The binder covers a patch of a BolA family transcriptional regulator where a helix runs beside a strand. The helix offers a mix of hydrophobic, aromatic and charged side chains, the strand offers backbone groups for hydrogen bonding, and nearby loops add histidines and further charges.

The target's sequence is: MSETRIAAIRQRLTDALEPSYLEVIDESHLHVGHPGAKDGKGHFRVVISSKQFKGLRPIAQHRLVYDAVADLLETDVHALSIEVR

The binder is a nanobody of 120 residues, which starts as: QLQLVESGGGLVQPGGSLRLSCEASGFTSTIVFEGWYRQAPGKQRELVAYILDNGGIFYADSVKGRFTISRDNAKNTVYLQMNSLRPEDTAIYYCAKAIEGAWDEDNFYWGKGTPVTVSS

Backbone model:
């Protein structure tokens, strides 16, 4: 379950953003009892570097990440923590 | 005429809860970002949480597991439920929104802020 979701997130980010660094970590255990956890989706941390972030403000960088995984927001991902390096 | 009005701030004991509301009016363009920032005395404004038009949700590390952002589109209102409050959560909380094409905080629309104090 966690490994399958991580792999799906990694694949989307790799395909869309061609990252020079990418780490995806399941942080769902930190949100037990949170209202978002009740929808069956997970919380994930993304640590990422990409040439596509060059010249973008932080919020625009976050948007590219969310756009890459947009289909997963329906089924697997409740929230992301995004660290851009 | 675009207005963002925050409410729900106040004084609360550590471990307590508050629910902030941000009601928007006068927006004619599609809102693509709705977020909460906070600024403690002597510190820079920092991002707390946001929700995007595509459903993407973000929480800062310092509030994960304790805060929940949600949206009621019928009321044009975004909420921040703050549980397990700590003294370090003390700040003025600002609502921020972006319309399509404005992915830069310098172009966001901002509320006046609602103060939150967490203290015994």
């Amino acid at each position: 379950m966690s490994e399958t979701r991580i792999a799906a997130i990694r694949q989307r980010l790799t395909d869309a953003l061609e990252p020079s660094y990418l780490e995806v970590i399941d942080e769902s255990h930190l949100h037990v009892g949170h209202p978002g956890a009740k929808d069956g989706k997970g919380h994930f941390r993304v640590v990422i570097s990409s040439k596509q972030f060059k010249g973008l403000r932080p919020i625009a960088q976050h948007r590219l990440v969310y756009d890459a995984v947009a289909d997963l927001l329906e089924t697997d991902v409740h929230a992301l923590s995004i660290e851009v390096r | 005429q675009l207005q963002l009005v925050e409410s729900g701030g106040g004084l609360v004991q550590p471990g307590g809860s508050l629910r902030l509301s941000c009601e928007a009016s006068g927006f004619t363009s599609t809102i693509v970002f709705e977020g909460w920032y906070r600024q403690a005395p002597g510190k820079q404004r920092e991002l707390v949480a946001y929700i995007l038009d595509n459903g993407g949700i973000f929480y800062a590390d310092s509030v994960k597991g304790r805060f929940t952002i949600s949206r009621d589109n019928a009321k044009n209102t975004v909420y921040l439920q703050m549980n397990s409050l700590r003294p370090e959560d003390t700040a003025i909380y600002y609502c921020a929104k972006a319309i399509e094409g404005a992915w830069d905080e310098d172009n966001f629309y901002w509320g006046k802020g609602t103060p939150v104090t967490v203290s015994s």

Residues are numbered sequentially along each chain, not by an antibody scheme. Every structure and binding effect described here is a computational prediction, not a measurement. Each mutant is made from the best design so far, called the reference, and compared with it.

The first mutant combines F33E in CDR1 with Y50K in CDR2. Both original rings rest on target I59, and binder Y50 also lies against target H62 and Y66, hydrogen bonding to the histidine. If we introduce these changes, should we expect the binder to improve?

No, expect a steep decline. The mutant cannot be placed reliably on the target. A likely reason is that charges are costly to bury against an isoleucine, though the two changes cannot be judged separately.

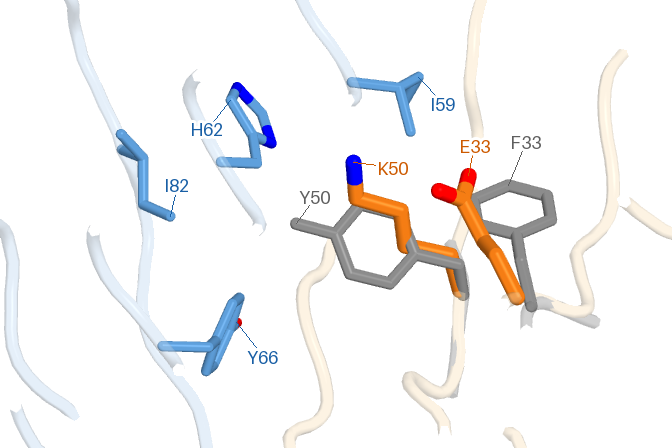
Y50K and F33E overlaid on the reference pose, with old side chains gray, new ones orange, and target I59, H62, Y66 and I82 blue. Dashes in these pictures mark polar contacts in a single prediction; the text follows the consensus of the predictions, so the two can differ.

Binder F58 leans on target H62 and hydrogen bonds through its backbone to target Y66, while D104 in CDR3 forms a salt bridge with target R57. What is the predicted effect of F58H with D104Y on binding?

Negative. No dependable binding arrangement emerges. Tyrosine cannot replace the charge of aspartate, so the lost salt bridge may contribute.

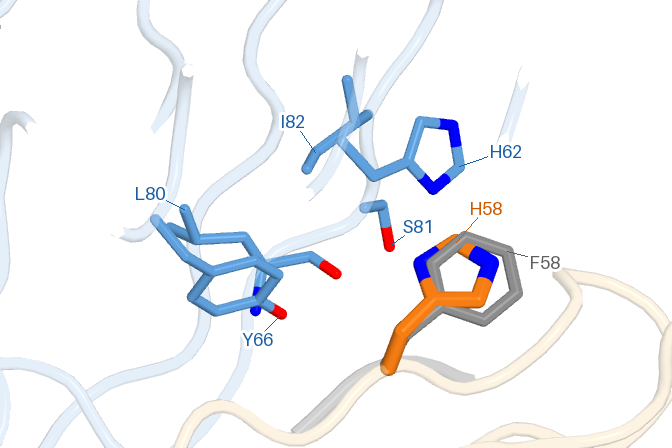
F58H beside target H62, Y66, L80, S81 and I82.

Binder N54 hydrogen bonds to target D67, and binder E105 only grazes target R57 and I59. Would leaving N54R with E105I off the panel mean missing a better binder?

No, predicted binding falls sharply, and the mutant's position is uncertain. Arginine might seem a natural partner for target D67, but it is much longer than asparagine, and target R63 is nearby. Both changes also make the binder more positive near target arginines.

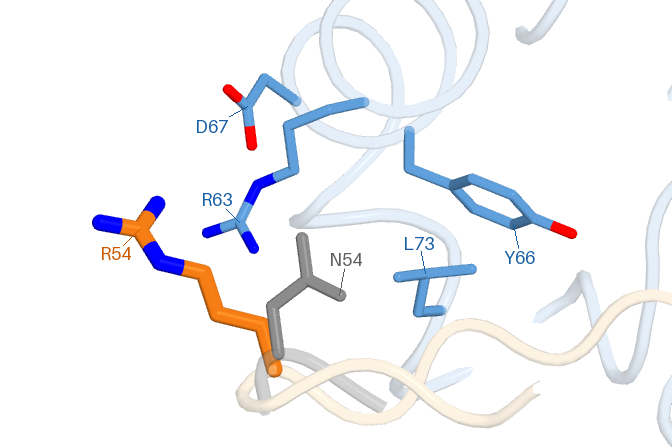
N54R overlaid on the reference pose near target R63, Y66, D67 and L73.

Binder W103 spreads across target I59, A60 and R63, and binder F58 meets target H62. Does F58I with W103V strengthen binding?

No, binding is predicted to become much weaker, with no convincing fit. Valine probably covers too little of the helix to stand in for tryptophan, although the isoleucine may share the blame.

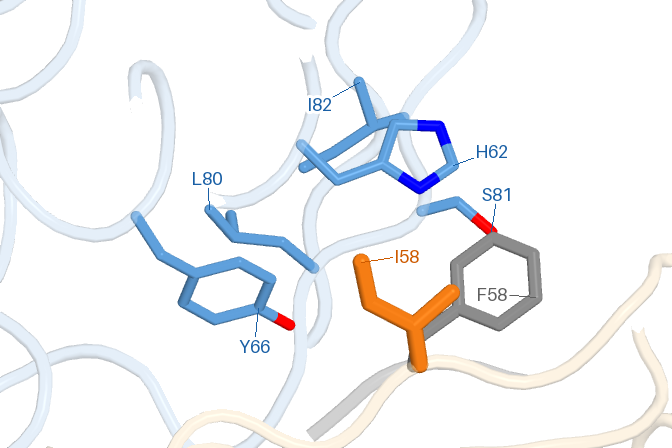
F58I with target H62, Y66 and L80 to I82.

W103F puts a smaller ring at that same helix contact. It comes with Y59H, at a binder tyrosine that lies against target H34 and A79. Does binding get worse or better with this pair?

Worse, the prediction says, and the new contacts cannot be read with confidence. The decline is milder than with valine at binder position 103, which would fit a need for broad aromatic surface, but the accompanying changes differ.

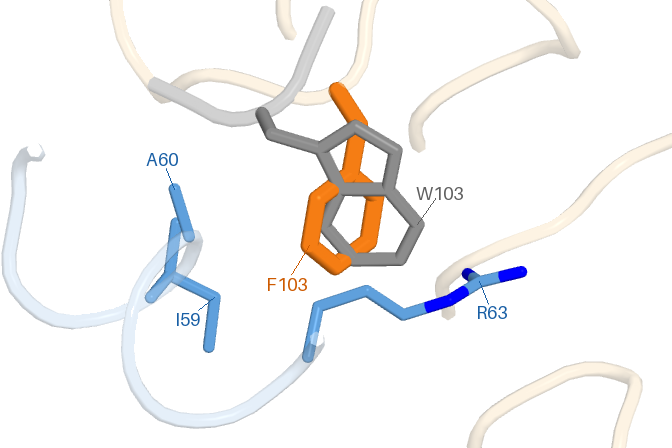
W103F next to target I59, A60 and R63.

Binder V32 just brushes target R63, whereas binder Y50 sits among target I59, H62 and Y66. Does V32L with Y50R push affinity up or down?

Down, and by a wide predicted margin. The complex has no well-defined arrangement. As with lysine, a long positive side chain seems a poor substitute for the tyrosine's ring and hydroxyl.

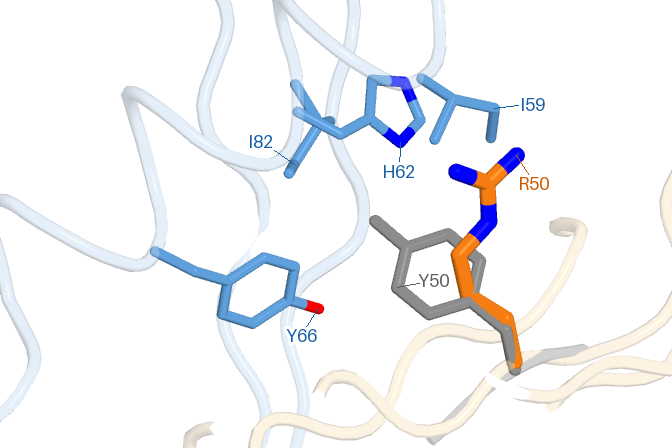
Y50R overlaid on the reference pose among target I59, H62, Y66 and I82.

N54D alters the binder's hydrogen bond partner for target D67, and F58E replaces the ring beside target H62. Should we expect an improvement from these two acids?

No, expect a large loss, with no trustworthy placement. The new aspartate would face another negative charge without the amide's ability to donate a hydrogen bond. Partly burying the glutamate could add to the cost.

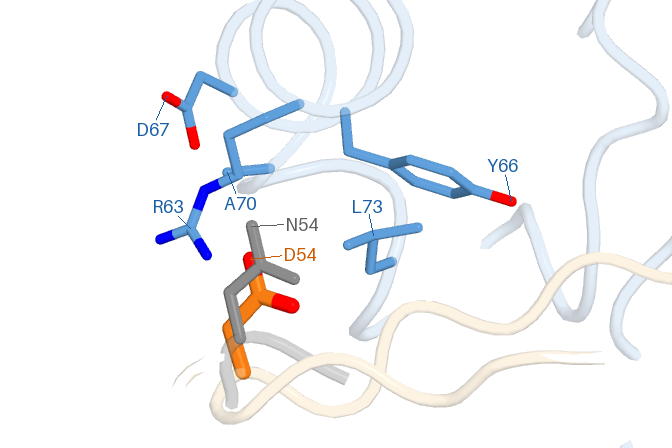
N54D overlaid on the reference pose near target R63, Y66, D67, A70 and L73.

Binder G56 makes glancing contact with target Y66 and L73, and binder D106 forms a salt bridge with target R57. What effect is predicted for G56D with D106E?

Negative, strongly so. How this mutant would sit is unresolved. Since glutamate keeps the charge, suspicion falls more on the loss of glycine, which may allow a tight turn or a close approach to the target.

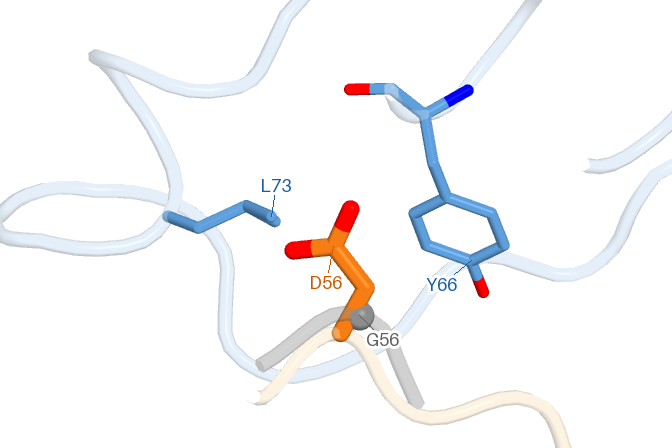
G56D overlaid on the reference pose beside target Y66 and L73.

V32I enlarges the binder side chain that skims target R63, and F58N puts a small amide in place of the ring on target H62. Would skipping this mutant cost us a better binder?

No, it is predicted to bind about the same, so the starting design remains the reference. Binder I32 still only skims the arginine, while N58 hydrogen bonds to the backbone of target L80. That bond may offset the lost ring contact.

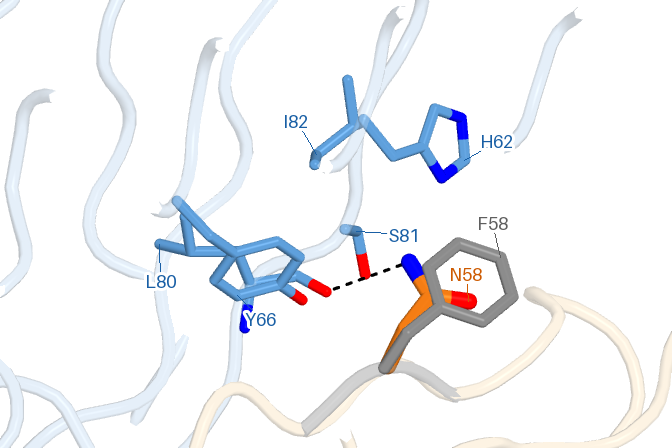
F58N alongside target H62, Y66, L80, S81 and I82.

Binder T30 has no lasting contact with the target, and binder F33 rests on target I59. Does T30S with F33I tighten binding?

No, the computed binding is far weaker, and no reliable complex forms. F33I is the likelier cause, since it alters a contact. Isoleucine is still hydrophobic, so the reach and flat shape of a ring may be what matters.

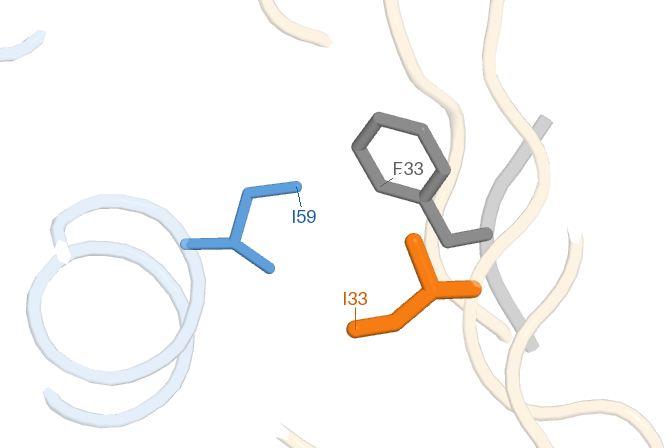
F33I next to target I59.

F33Y adds a hydroxyl to that ring on target I59, and F58N again replaces the phenylalanine against target H62. Is binding likely to be worse or better?

Better, by prediction, and this mutant becomes the reference. Binder Y33 keeps the contact with target I59, and N58 bonds to the backbone of target L80, while binder Y50 no longer packs against target I59 or H62. The contacts do not clearly explain why this pair gains when V32I with F58N does not.

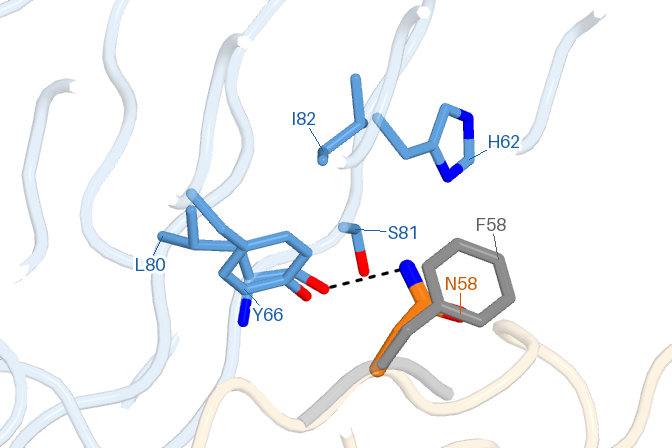
F58N amid target H62, Y66 and L80 to I82.

Y33F takes the hydroxyl back off the ring touching target I59, and S29F changes a binder serine with no steady target contact. Which way does affinity move, up or down?

Neither, the prediction suggests, so the reference keeps Y33. Binder F33 still meets target I59 and Y50 regains its contact there, while binder D106 loses its salt bridge to target R57. Either ring seems acceptable at position 33, which cautions against crediting the earlier gain to the hydroxyl alone.

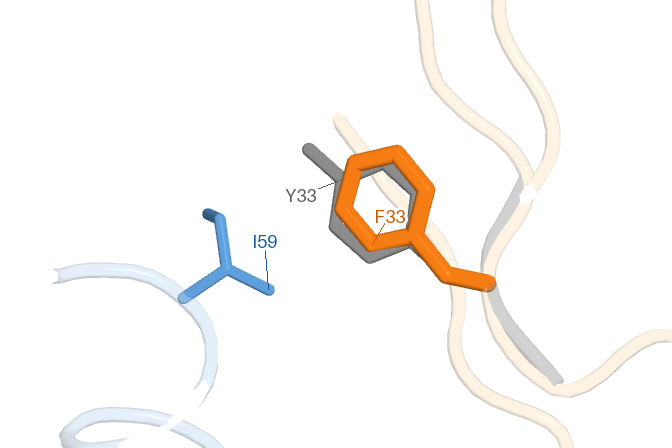
Y33F beside target I59.

Binder I57 lies against target A79, and its backbone hydrogen bonds to target Y66 and the backbone of target L80. Binder D106 pairs with target R57. If we make I57Y and D106Q, should the binder improve?

No, expect a severe drop, with the binding geometry left in doubt. A bulky tyrosine may disturb the close backbone pairing along the strand, and glutamine gives up a negative charge.

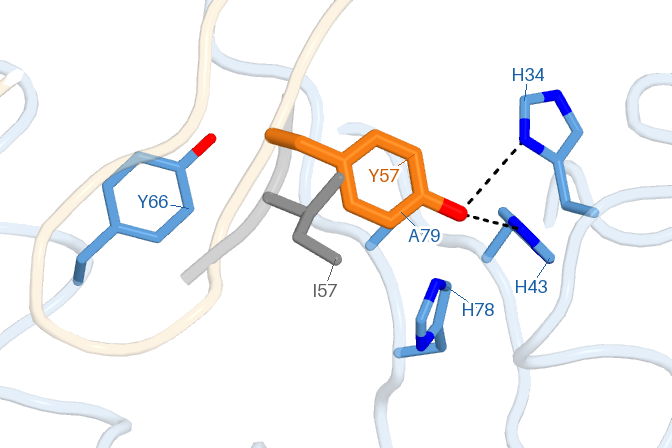
I57Y with target H34, H43, Y66, H78 and A79.

In the reference, binder Y50 hydrogen bonds to target H62 and leans on target Y66, and binder D104 holds its salt bridge to target R57. What verdict describes the predicted effect of Y50D with D104Y?

Negative, and the loss is large. There is no credible fit to inspect, but the pair removes both an aromatic contact and a charge pairing. Mutants with either charge at binder position 50 now fare badly, suggesting that the site needs the tyrosine's shape and chemistry.

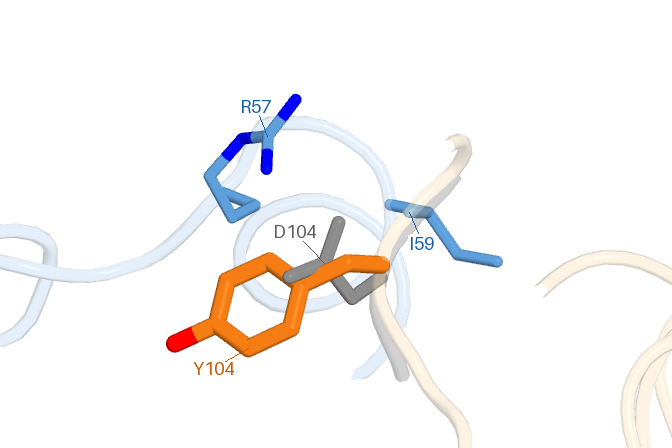
D104Y overlaid on the reference pose near target R57 and I59.

D104T and D106F replace both binder aspartates that pair with target R57. Would dropping this mutant mean overlooking a better binder?

No, its modelled binding is much poorer, and its placement is unclear. Neither new side chain can balance the arginine's charge, so CDR3 probably needs at least one acid facing it.

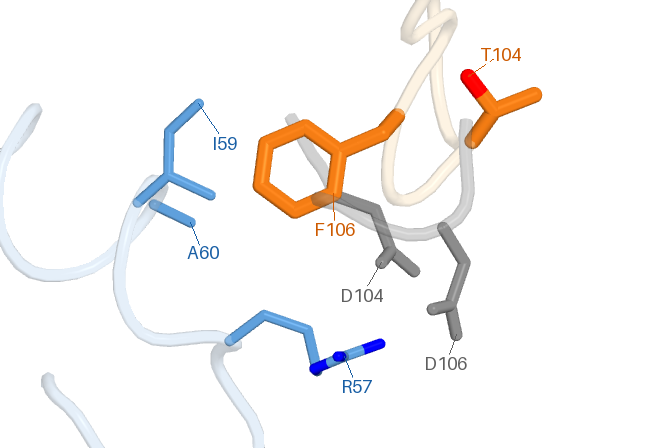
D106F and D104T overlaid on the reference pose by target R57, I59 and A60.

Binder Y33 covers target I59, and binder N58 bonds to the backbone of target L80. Does exchanging them, with Y33N and N58Y, strengthen binding?

No, binding is expected to weaken greatly, and the mutant finds no settled position. The starting design accommodates a ring at binder position 58, so the likelier problem is leaving target I59 with a short polar neighbour.

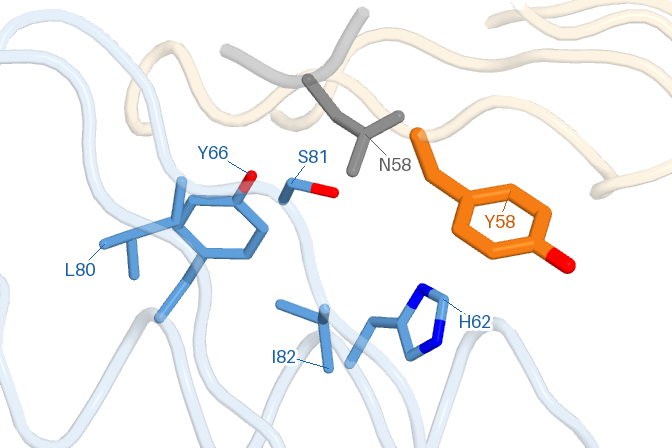
N58Y near target H62, Y66, L80, S81 and I82.

Binder L52 rests against target Y66, and binder V32 lightly touches target R63. Do V32I and L52F together send affinity up or down?

Up, by a large predicted margin, and this mutant becomes the reference. Binder F52 reaches target I59, H62, R63 and Y66, while I32 stays marginal. Binder Y50 gains a hydrogen bond to target Y66, binder Y59 gains one to target H78, and N58 switches from target L80 to S81. The salt bridge from binder D106 is lost. The new ring probably drives the gain by filling space along the helix, since V32I also appears in a neutral mutant, but L52F is never tested alone.

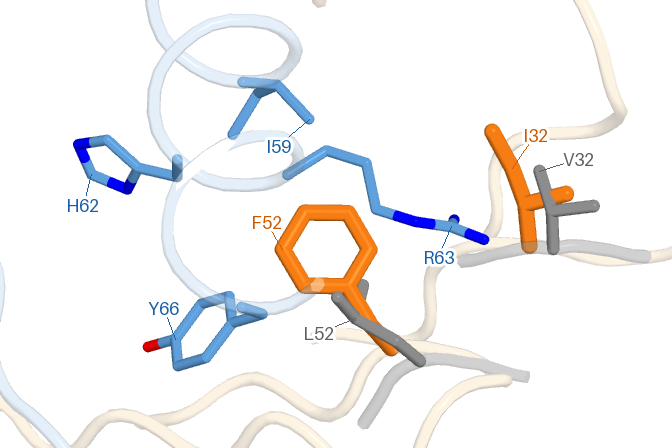
L52F and V32I with target I59, H62, R63 and Y66.

The best design overall carries V32I, F33Y, L52F and F58N. It is predicted to bind far better than the start, with moderate confidence in the modelled interface.

Its sequence is: QLQLVESGGGLVQPGGSLRLSCEASGFTSTIIYEGWYRQAPGKQRELVAYIFDNGGINYADSVKGRFTISRDNAKNTVYLQMNSLRPEDTAIYYCAKAIEGAWDEDNFYWGKGTPVTVSS

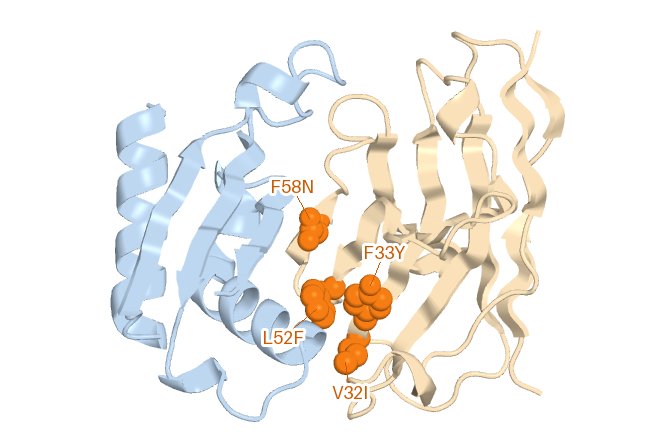
The whole final complex, with the target pale blue, the binder pale orange and the side chains changed from the start as orange spheres.

The predictions favor a binder that covers the target's helix, from I59 to Y66, with aromatic side chains: phenylalanine or tyrosine at binder position 33, tyrosine at 50, phenylalanine at 52 and tryptophan at 103. Along the strand, they favor binder I57 pairing its backbone with target L80, with binder N58 and Y59 hydrogen bonding to target S81 and H78.

Around this core, the favored design matches polar groups. Binder D104 pairs with target R57, D53 with target R63 and N54 with target D67, while framework residues D61 and K64 meet target R45 and E27. The salt bridge from binder D106 appears dispensable.

Because the changes come in pairs, the warnings about single positions are inferences. The predictions argue against charges at binder positions 50 and 54, losing the ring at 33, shrinking W103, crowding G56 or I57, and stripping away the acids that face target R57.